Scientist: The target is universal stress protein from Desulfomonile tiedjei: MGKRVLVAVDLHSAPEASITYGIELAARIKAPLSLIAISSSRPQGKSAARLSSSKNIDTVEDKWMDRAAAESQQKAVNLEIFVASGRFLDELIRFVRSQPTIHFIVMAAKDGSKFTSALGRLREEFDGEILLVEKAGKVTRVSDLYVQSSLWENSA

The starting antibody Fv, numbered sequentially along its heavy (HC) and light (LC) chains, is: VH: EVQLVESGGGLVQPGGSLRLSCAASGFTFSLLSIHWVRQAPGKGLEWVASIDYSDGDTYYADSVKGRFTISADTSKNTAYLQMNSLRAEDTAVYYCARIDIEYLFYPAFYYWGQGTLVTVSS VL: DIQMTQSPSSLSASVGDRVTITCRASQSIGDNLAWYQQKPGKAPKLLIYSASSLLSGVPSRFSGSRSGTDFTLTISSLQPEDFATYYCQQLDSSYAPVATFGQGTKVEIK

A model of the two together, with the target as the first chain:
């Protein structure tokens, strides 16, 4: 039974609410936490690379990664960080397919029909829980009904 | 949609045993706690027991400790309350109740079943 | 270990009245208090979480507040469908394994 929590972020943004929620969820359910940072500035599709296990990956000094590591350690959460390049949801789906222990996906809510359509693809491809975190901290669980309602609102 | 359905209630003699079930649907059941809450006829709500599925820890009200056992079968999305050495004061409607993952920082019982009646009488 | 003292035990009011129900915690619980409504023969329903936050779909005539260890549920203009019993409940914010309910307040409509 997989229970790993995955937080997916854009490498060049700082969605601290998603990271904070993901760390707390992992702590609450005593699960390992993975964080995947996806950069669209390098569209060549390599598999996600574990940041802590490769010396040949471009080093990215980023204060949010240091903060996530510190918060995870404080809450006794085992954190692994991965970096990938490509379109956000395409790379997220590819990573999730390669990682069968993931049961929770946590990511920032975004506006627009492209996000809603891609979210529908993710819902179909992933059997676990998908949790959208808004900037103010509101969390929404993505059900089949949620996807249907969002498609109706955005298809007009 | 999350739904909780209790079953297994009925009439039982003092000293007897009964097993209640709480079946859950609409999301992954196995990773968050579930609680049993009872209400004797004409009385208030009383928390009875909980199980934390993340590590299997169980918690009980003093009034039932040693007599009741809470458990879960995650493959069936079902929690159980095994009630032994039943007494007249255990007569109540038994509800299962659950916290919500969307409100992780604001725990409350967001979901309740409709309850199952247990009557302990000679 | 935490006790919740709820008052009054019952009250009668007319449609349109402002109704106030109080709950006192035996020690500090921060904002970790919820309010439930229960109608005869039905399961309880959550109204308010975190002392003052209204659950989506609950009418705006319901409100909650805290002053220290004293918590208040207010119905600003009582409606016929508000006839019910109301319970406060403490649930520790940290992985909430144990809960404590107040004794309840029955609200009767004249």
């Amino acid at each position: 039974m997989g229970k790993r929590v995955l937080v997916a972020v854009d490498l060049h943004s700082a969605p601290e609410a998603s990271i904070t929620y993901g760390i707390e969820l992992a702590a609450r359910i005593k699960a390992p936490l993975s964080l995947i940072a996806i950069s669209s500035s390098r569209p060549q599709g390599k598999s996600a690379a574990r940041l802590s296990s490769s010396k040949n990956i471009d080093t990215v000094e980023d204060k949010w990664m240091d903060r996530a590591a510190a918060e995870s350690q404080q809450k006794a959460v085992n954190l692994e960080i991965f970096v990938a390049s490509g379109r956000f949801l395409d790379e997220l789906i590819r990573f999730v397919r390669s990682q069968p222990t993931i049961h929770f996906i946590v990511m920032a809510a975004k506006d627009g029909s492209k996000f809603t359509s891609a979210l529908g693809r993710l819902r179909e491809e992933f059997d676990g829980e998908i949790l959208l975190v808004e900037k103010a901290g509101k969390v929404t669980r993505v059900s089949d009904l949620y996807v249907q309602s969002s498609l109706w609102e955005n298809s007009a | 949609e999350v739904q909780l359905v209790e079953s297994g209630g009925g009439l039982v003699q003092p000293g007897g045993s009964l097993r209640l079930s709480c079946a859950a649907s609409g999301f992954t059941f196995s990773l968050l706690s579930i609680h049993w809450v009872r209400q004797a006829p004409g009385k208030g709500l009383e928390w009875v027991a909980s199980i934390d599925y993340s590590d299997g820890d169980t918690y009980y009200a003093d009034s039932v400790k040693g007599r009741f056992t809470i458990s879960a079968d995650t493959s069936k999305n079902t929690a159980y309350l095994q009630m032994n050495s039943l007494r007249a004061e255990d007569t109540a409607v038994y509800y299962c109740a659950r916290i919500d993952i969307e409100y992780l920082f604001y725990p409350a019982f967001y979901y309740w079943g409709q309850g199952t009646l247990v009557t302990v009488s000679s | 270990d935490i006790q919740m003292t709820q008052s009054p035990s019952s009250l009668s009011a007319s449609v349109g009245d402002r109704v106030t129900i109080t709950c006192r915690a035996s020690q500090s619980i921060g904002d970790n208090l919820a309010w439930y409504q229960q109608k005869p023969g039905k399961a309880p329903k959550l109204l308010i979480y975190s002392a003052s936050s209204l659950l989506s779909g609950v009418p705006s005539r319901f409100s909650g507040s805290r002053s220290g260890t004293d918590f208040t549920l207010t119905i600003s203009s009582l409606q016929p469908e508000d006839f019910a019993t109301y319970y406060c409940q403490q649930l520790d914010s940290s992985y909430a394994p144990v809960a404590t309910f107040g004794q309840g307040t029955k609200v009767e409509i004249k």

Colleague: None of these binders has been made or tested, so every structure and outcome is a prediction.

Scientist: Round one is HC L104F. The leucine rests against target Y21, E24, L25 and R28. What is predicted to happen to binding?

Colleague: It probably deteriorates, so the start remains our working design. The variant has no reliable pose, but an aromatic ring may fit this helical surface less well than a branched leucine.

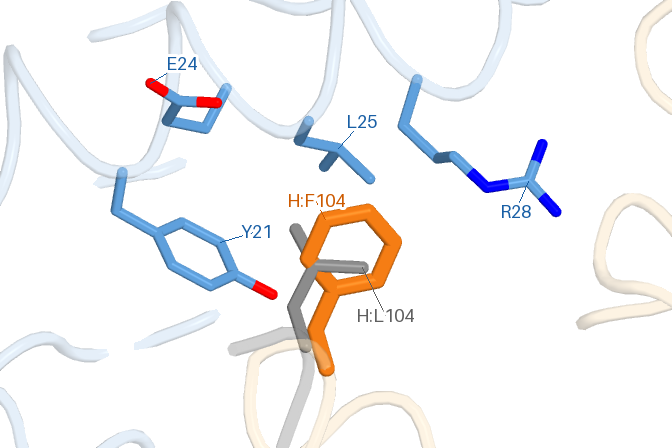
HC L104F, with the old side chain gray, the new one orange, and target Y21, E24, L25 and R28 blue. The close-ups each come from a single predicted structure, whose polar contacts are dashed; only those that persist from model to model count as bonds in the text.

Scientist: HC L104G removes that same side chain from the helix. Is it predicted to improve on the working design?

Colleague: No, it is a step backward, again with an uncertain pose. Glycine presumably gives up the nonpolar packing and loosens the CDR-H3 loop.

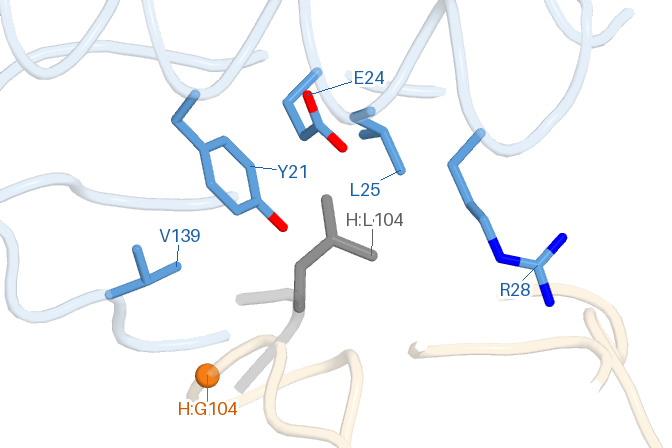
HC L104G, overlaid on the earlier pose, with target Y21, E24, L25 and R28.

Scientist: Next is HC T28Y+E102M. The threonine touches and hydrogen-bonds to target H103 and E129. The glutamate lies along target V139, T140 and R141, hydrogen-bonding to that arginine's backbone. Is predicted binding better, or not?

Colleague: It's worse. Either change could cost hydrogen bonds, but with both made together and no dependable pose, neither can be singled out.

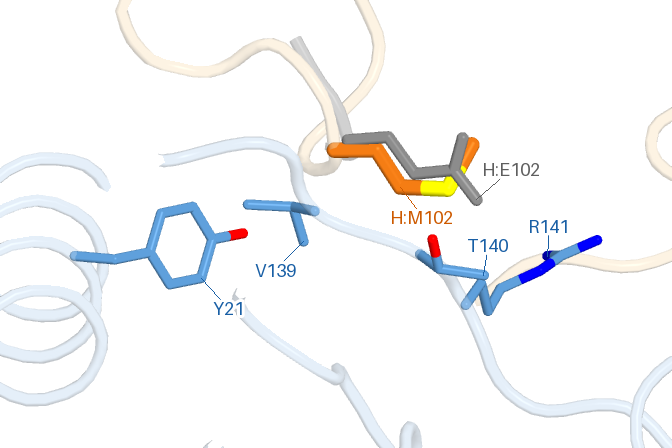
HC E102M with target Y21, V139, T140 and R141.

Scientist: HC I101 nestles against target L25, F104 and L131, and its backbone hydrogen-bonds to target Y21. Does HC I101R improve modelled binding?

Colleague: No, it makes it worse, and no clear pose emerges. The likely trouble is placing a long, charged side chain in a hydrophobic patch, where little repays the cost of shedding its water.

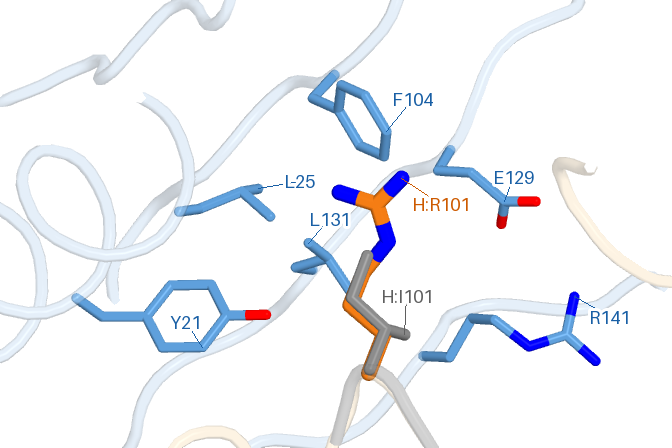
HC I101R, overlaid on the earlier pose, with target Y21, L25, F104 and L131.

Scientist: LC S93, in CDR-L3, has no lasting contact with the target. Should I worry that LC S93V might wreck binding?

Colleague: No, it is predicted to enhance it, and it joins the working design. The valine leans on target R28. Arginine has a hydrocarbon stalk beneath its charged tip, which may suit a small nonpolar neighbor.

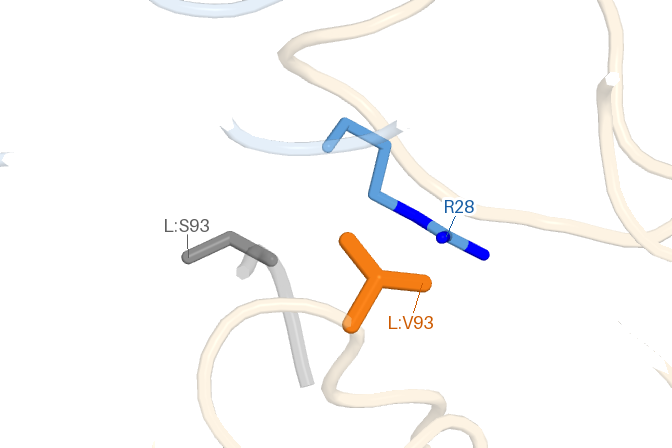
LC S93V beside target R28, with the old binder overlaid on the new pose.

Scientist: HC E102A shortens the glutamate lying along target V139, T140 and R141. Is this variant computed to be a stronger binder than the working design?

Colleague: No, far weaker. Its pose is unresolved, but alanine is probably too short to cover that strand, and its side chain cannot hydrogen-bond to the target backbone.

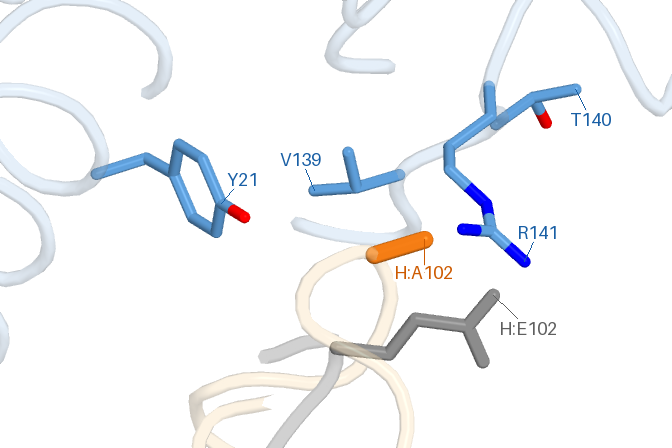
HC E102A with target Y21, V139, T140 and R141.

Scientist: HC L32 only grazes target R28 and I29. What happens to predicted binding with HC L32Q?

Colleague: It deteriorates sharply, leaving no trustworthy pose. Such faint contacts don't explain so large a loss. Perhaps the leucine supports the surrounding binder loops in a way polar glutamine cannot.

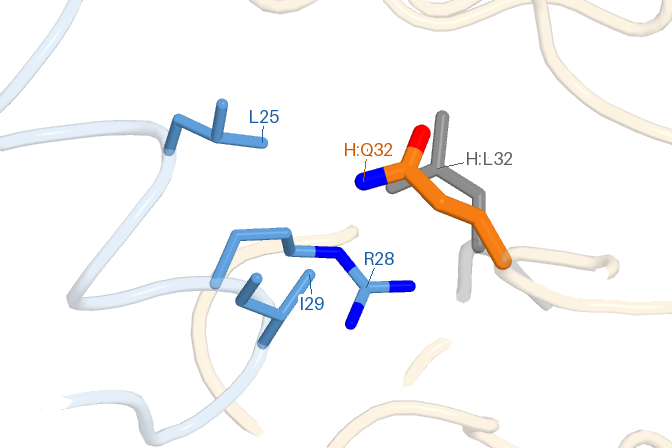
HC L32Q, overlaid on the earlier pose, with target L25, R28 and I29.

Scientist: HC E102L replaces the glutamate on target V139, T140 and R141, giving up its hydrogen bond. Is that predicted to be an improvement?

Colleague: Yes, and it is carried forward. The leucine sits against target V139 and R141, and the pose moves. HC D100 gains a salt bridge to target R141, HC F29 meets the same arginine, and HC S30 reaches target F104. Meanwhile HC L31 leaves target K3 and I29, and LC V93 loses its packing against target R28. Since alanine fares so badly here, enough bulk to cover the strand seems to matter more than charge.

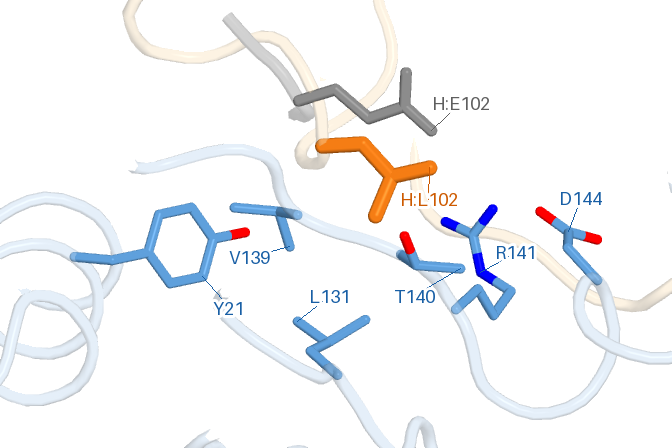
HC E102L with target L131, V139, T140 and R141.

Scientist: Now take HC L31Y + LC S94Y. HC L31 has no stable target contact at this point, and LC S94 just brushes target R28. Is binding expected to be better, or not?

Colleague: It's worse, although both tyrosines find partners. HC Y31 touches target K3, I29, H103 and F104, while LC Y94 hydrogen-bonds to target E24 and R28. The binder shifts and gains other contacts, but loses HC F29 on target R141, HC S30 on target F104, and the salt bridge from HC D52 to target R28. Those losses may outweigh the gains.

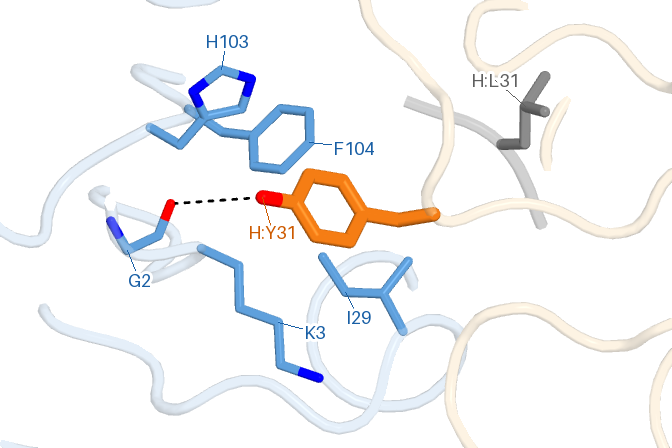
HC L31Y near target K3, I29, H103 and F104, with the old binder overlaid on the new pose.

Scientist: Does HC L31Y alone, replacing that unengaged leucine, improve predicted binding?

Colleague: No, it makes it worse. The tyrosine reaches target K3 and I29, yet the same contacts of HC F29, HC S30 and HC D52 disappear. The ring seems enough to disturb them without any light chain change.

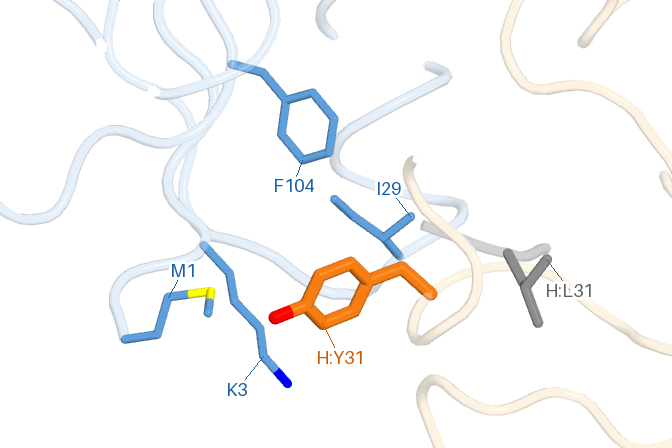
HC L31Y near target K3, I29 and F104, with the old binder overlaid on the new pose.

Scientist: HC L102A+L104V changes the leucine on target V139 and R141 and the one on target Y21, E24, L25 and R28. Should I worry about binding?

Colleague: Yes, it is predicted to worsen greatly, with no settled pose. Shortening both side chains probably thins the packing on strand and helix at once, though their shares can't be separated.

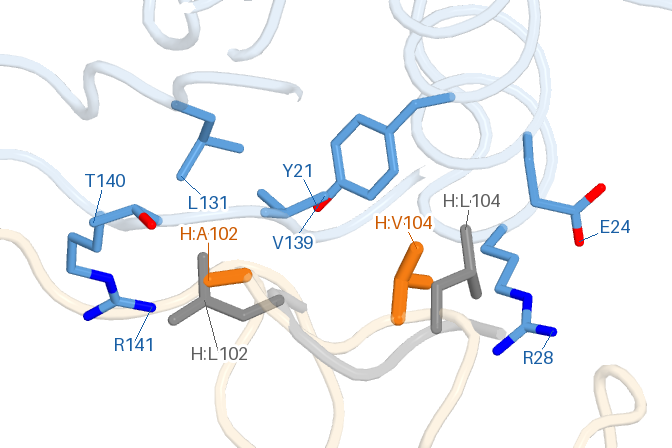
HC L102A+L104V with target Y21, E24, R28, V139 and R141.

Scientist: In CDR-H1, HC T28 now only skims target E129, and HC F29 rests on target R141. Is HC T28R+F29I a stronger binder in the predictions?

Colleague: Yes, stronger, and the working design takes both changes. HC I29 keeps the contact with target R141, while HC R28 finds no consistent partner. The contacts don't explain the gain, and neither change can claim it alone.

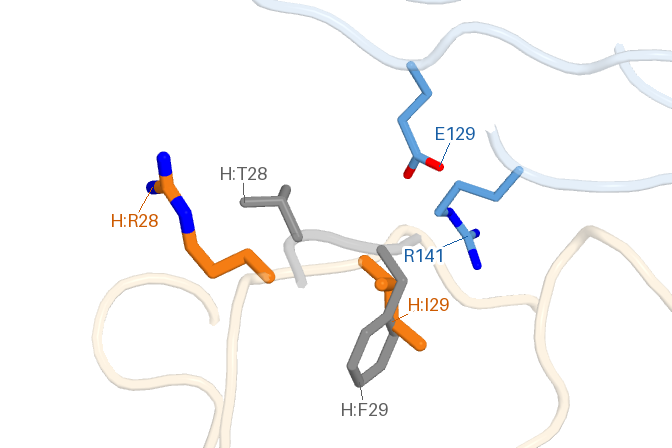
HC T28R+F29I with target E129 and R141.

Scientist: HC D52, in CDR-H2, forms a salt bridge with target R28. What is expected of binding with HC D52Y?

Colleague: It probably deteriorates a great deal, and the binder can't be placed with confidence. Tyrosine removes the negative charge facing the arginine and adds bulk, and either could be responsible.

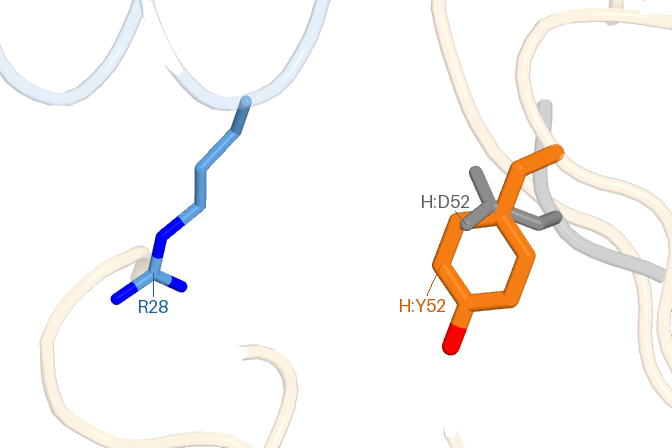
HC D52Y with target R28.

Scientist: HC L31Y+L104V changes one leucine with no regular target contact and another lying on target Y21, E24, L25 and R28. Is modelled binding better, or not?

Colleague: It's much worse. The valine no longer reaches target L25, and the tyrosine meets target H103 and F104. The binder repositions, with HC D52 gaining a salt bridge to target K30. However, HC I29 leaves target R141, and HC S30 loses both target F104 and a backbone hydrogen bond to target E129. Both changes may contribute.

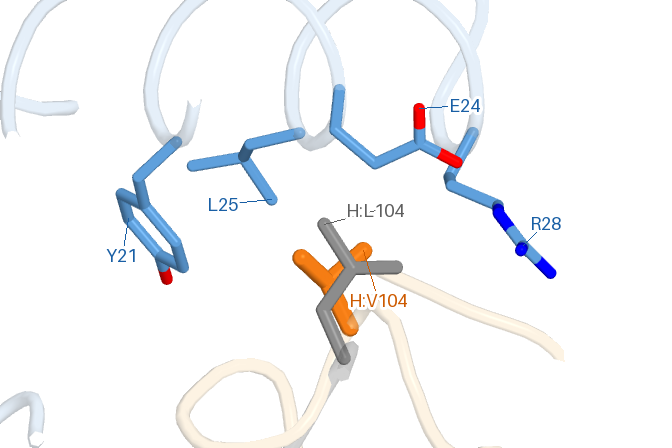
HC L104V with target Y21, E24, L25 and R28.

Scientist: This round puts HC L31Y + LC S94Y on the current working design, where neither old residue holds a target contact. Does that improve predicted binding?

Colleague: No, it makes it far worse. HC Y31 hydrogen-bonds to target H103 and touches target F104, and LC Y94 lies against target R28. The pose moves, again pulling HC I29 from target R141 and HC S30 from target F104 and E129. The new contacts appear to be poor substitutes.

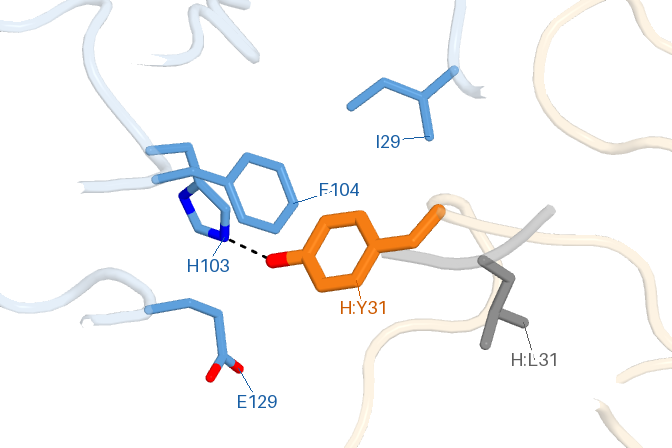
HC L31Y near target I29, H103, F104 and E129, with the old binder overlaid on the new pose.

Scientist: And HC L31Y by itself on this design, where the leucine still lacks a steady partner? Should I worry about binding?

Colleague: Yes, it is predicted to worsen markedly. The tyrosine settles on target I29 and F104, and the binder shifts. HC S30 loses its packing on target F104 and its hydrogen bonds to target E129. That packing vanishes in every variant with HC Y31, which suggests the ring finds room at its neighbor's expense.

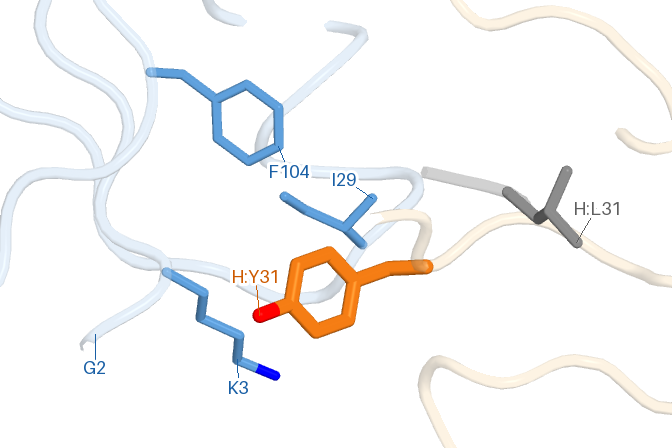
HC L31Y with target G2, K3, I29 and F104.

Scientist: HC S54 hydrogen-bonds to target R28 and touches target I29. Is HC S54A computed to bind more strongly than the working design?

Colleague: No, it is about equivalent, so the serine stays. Alanine still touches target I29, and its backbone hydrogen-bonds to target K3. The hydroxyl may be dispensable, or the new bond may offset its loss.

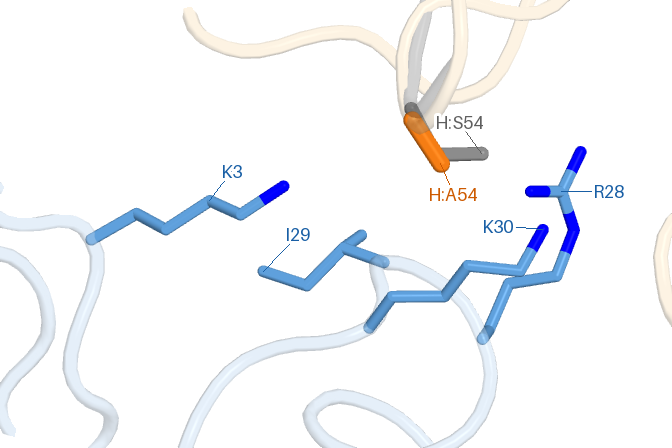
HC S54A with target K3, R28, I29 and K30.

Scientist: Which design comes out best overall?

Colleague: The one carrying HC T28R+F29I+E102L and LC S93V. It is predicted to bind far better than the start, and its interface is modelled with confidence. Its sequence is: VH: EVQLVESGGGLVQPGGSLRLSCAASGFRISLLSIHWVRQAPGKGLEWVASIDYSDGDTYYADSVKGRFTISADTSKNTAYLQMNSLRAEDTAVYYCARIDILYLFYPAFYYWGQGTLVTVSS VL: DIQMTQSPSSLSASVGDRVTITCRASQSIGDNLAWYQQKPGKAPKLLIYSASSLLSGVPSRFSGSRSGTDFTLTISSLQPEDFATYYCQQLDVSYAPVATFGQGTKVEIK

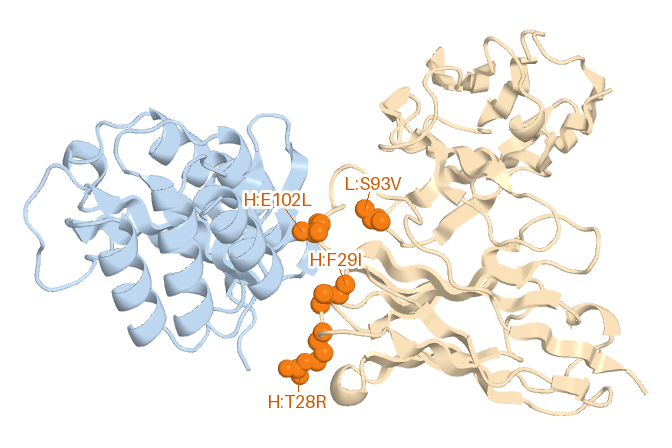
The whole final complex, with the target pale blue, the binder pale orange, and side chains that differ from the start as orange spheres.

Scientist: What does this target want from a binder?

Colleague: The predictions favor a nonpolar CDR-H3 core with well-matched side chain sizes. HC I101 covers target L25, F104 and L131. Leucine does best of the residues tried at HC 102, along target V139 to R141, and at HC 104, against the helix from target Y21 to R28. Aromatic HC F105 adds contact with target T20, Y21 and E24.

Around that core, they favor acidic partners for the target's basic residues: HC D52 for target R28, HC D55 for target K30, and HC D100 for target R141, though only HC D52 is probed by a change. Small, polar HC S30 hydrogen-bonds to target E129, and HC Y106 to the backbone of target V139. Valine is preferred to serine at LC 93, beside target R28, and HC R28 and HC I29 are favored as a pair.

They argue against arginine at HC 101, alanine at HC 102, phenylalanine or glycine at HC 104, glutamine at HC 32, and tyrosine at HC 52. They also disfavor tyrosine at HC 31, where added contacts repeatedly come with the loss of existing ones.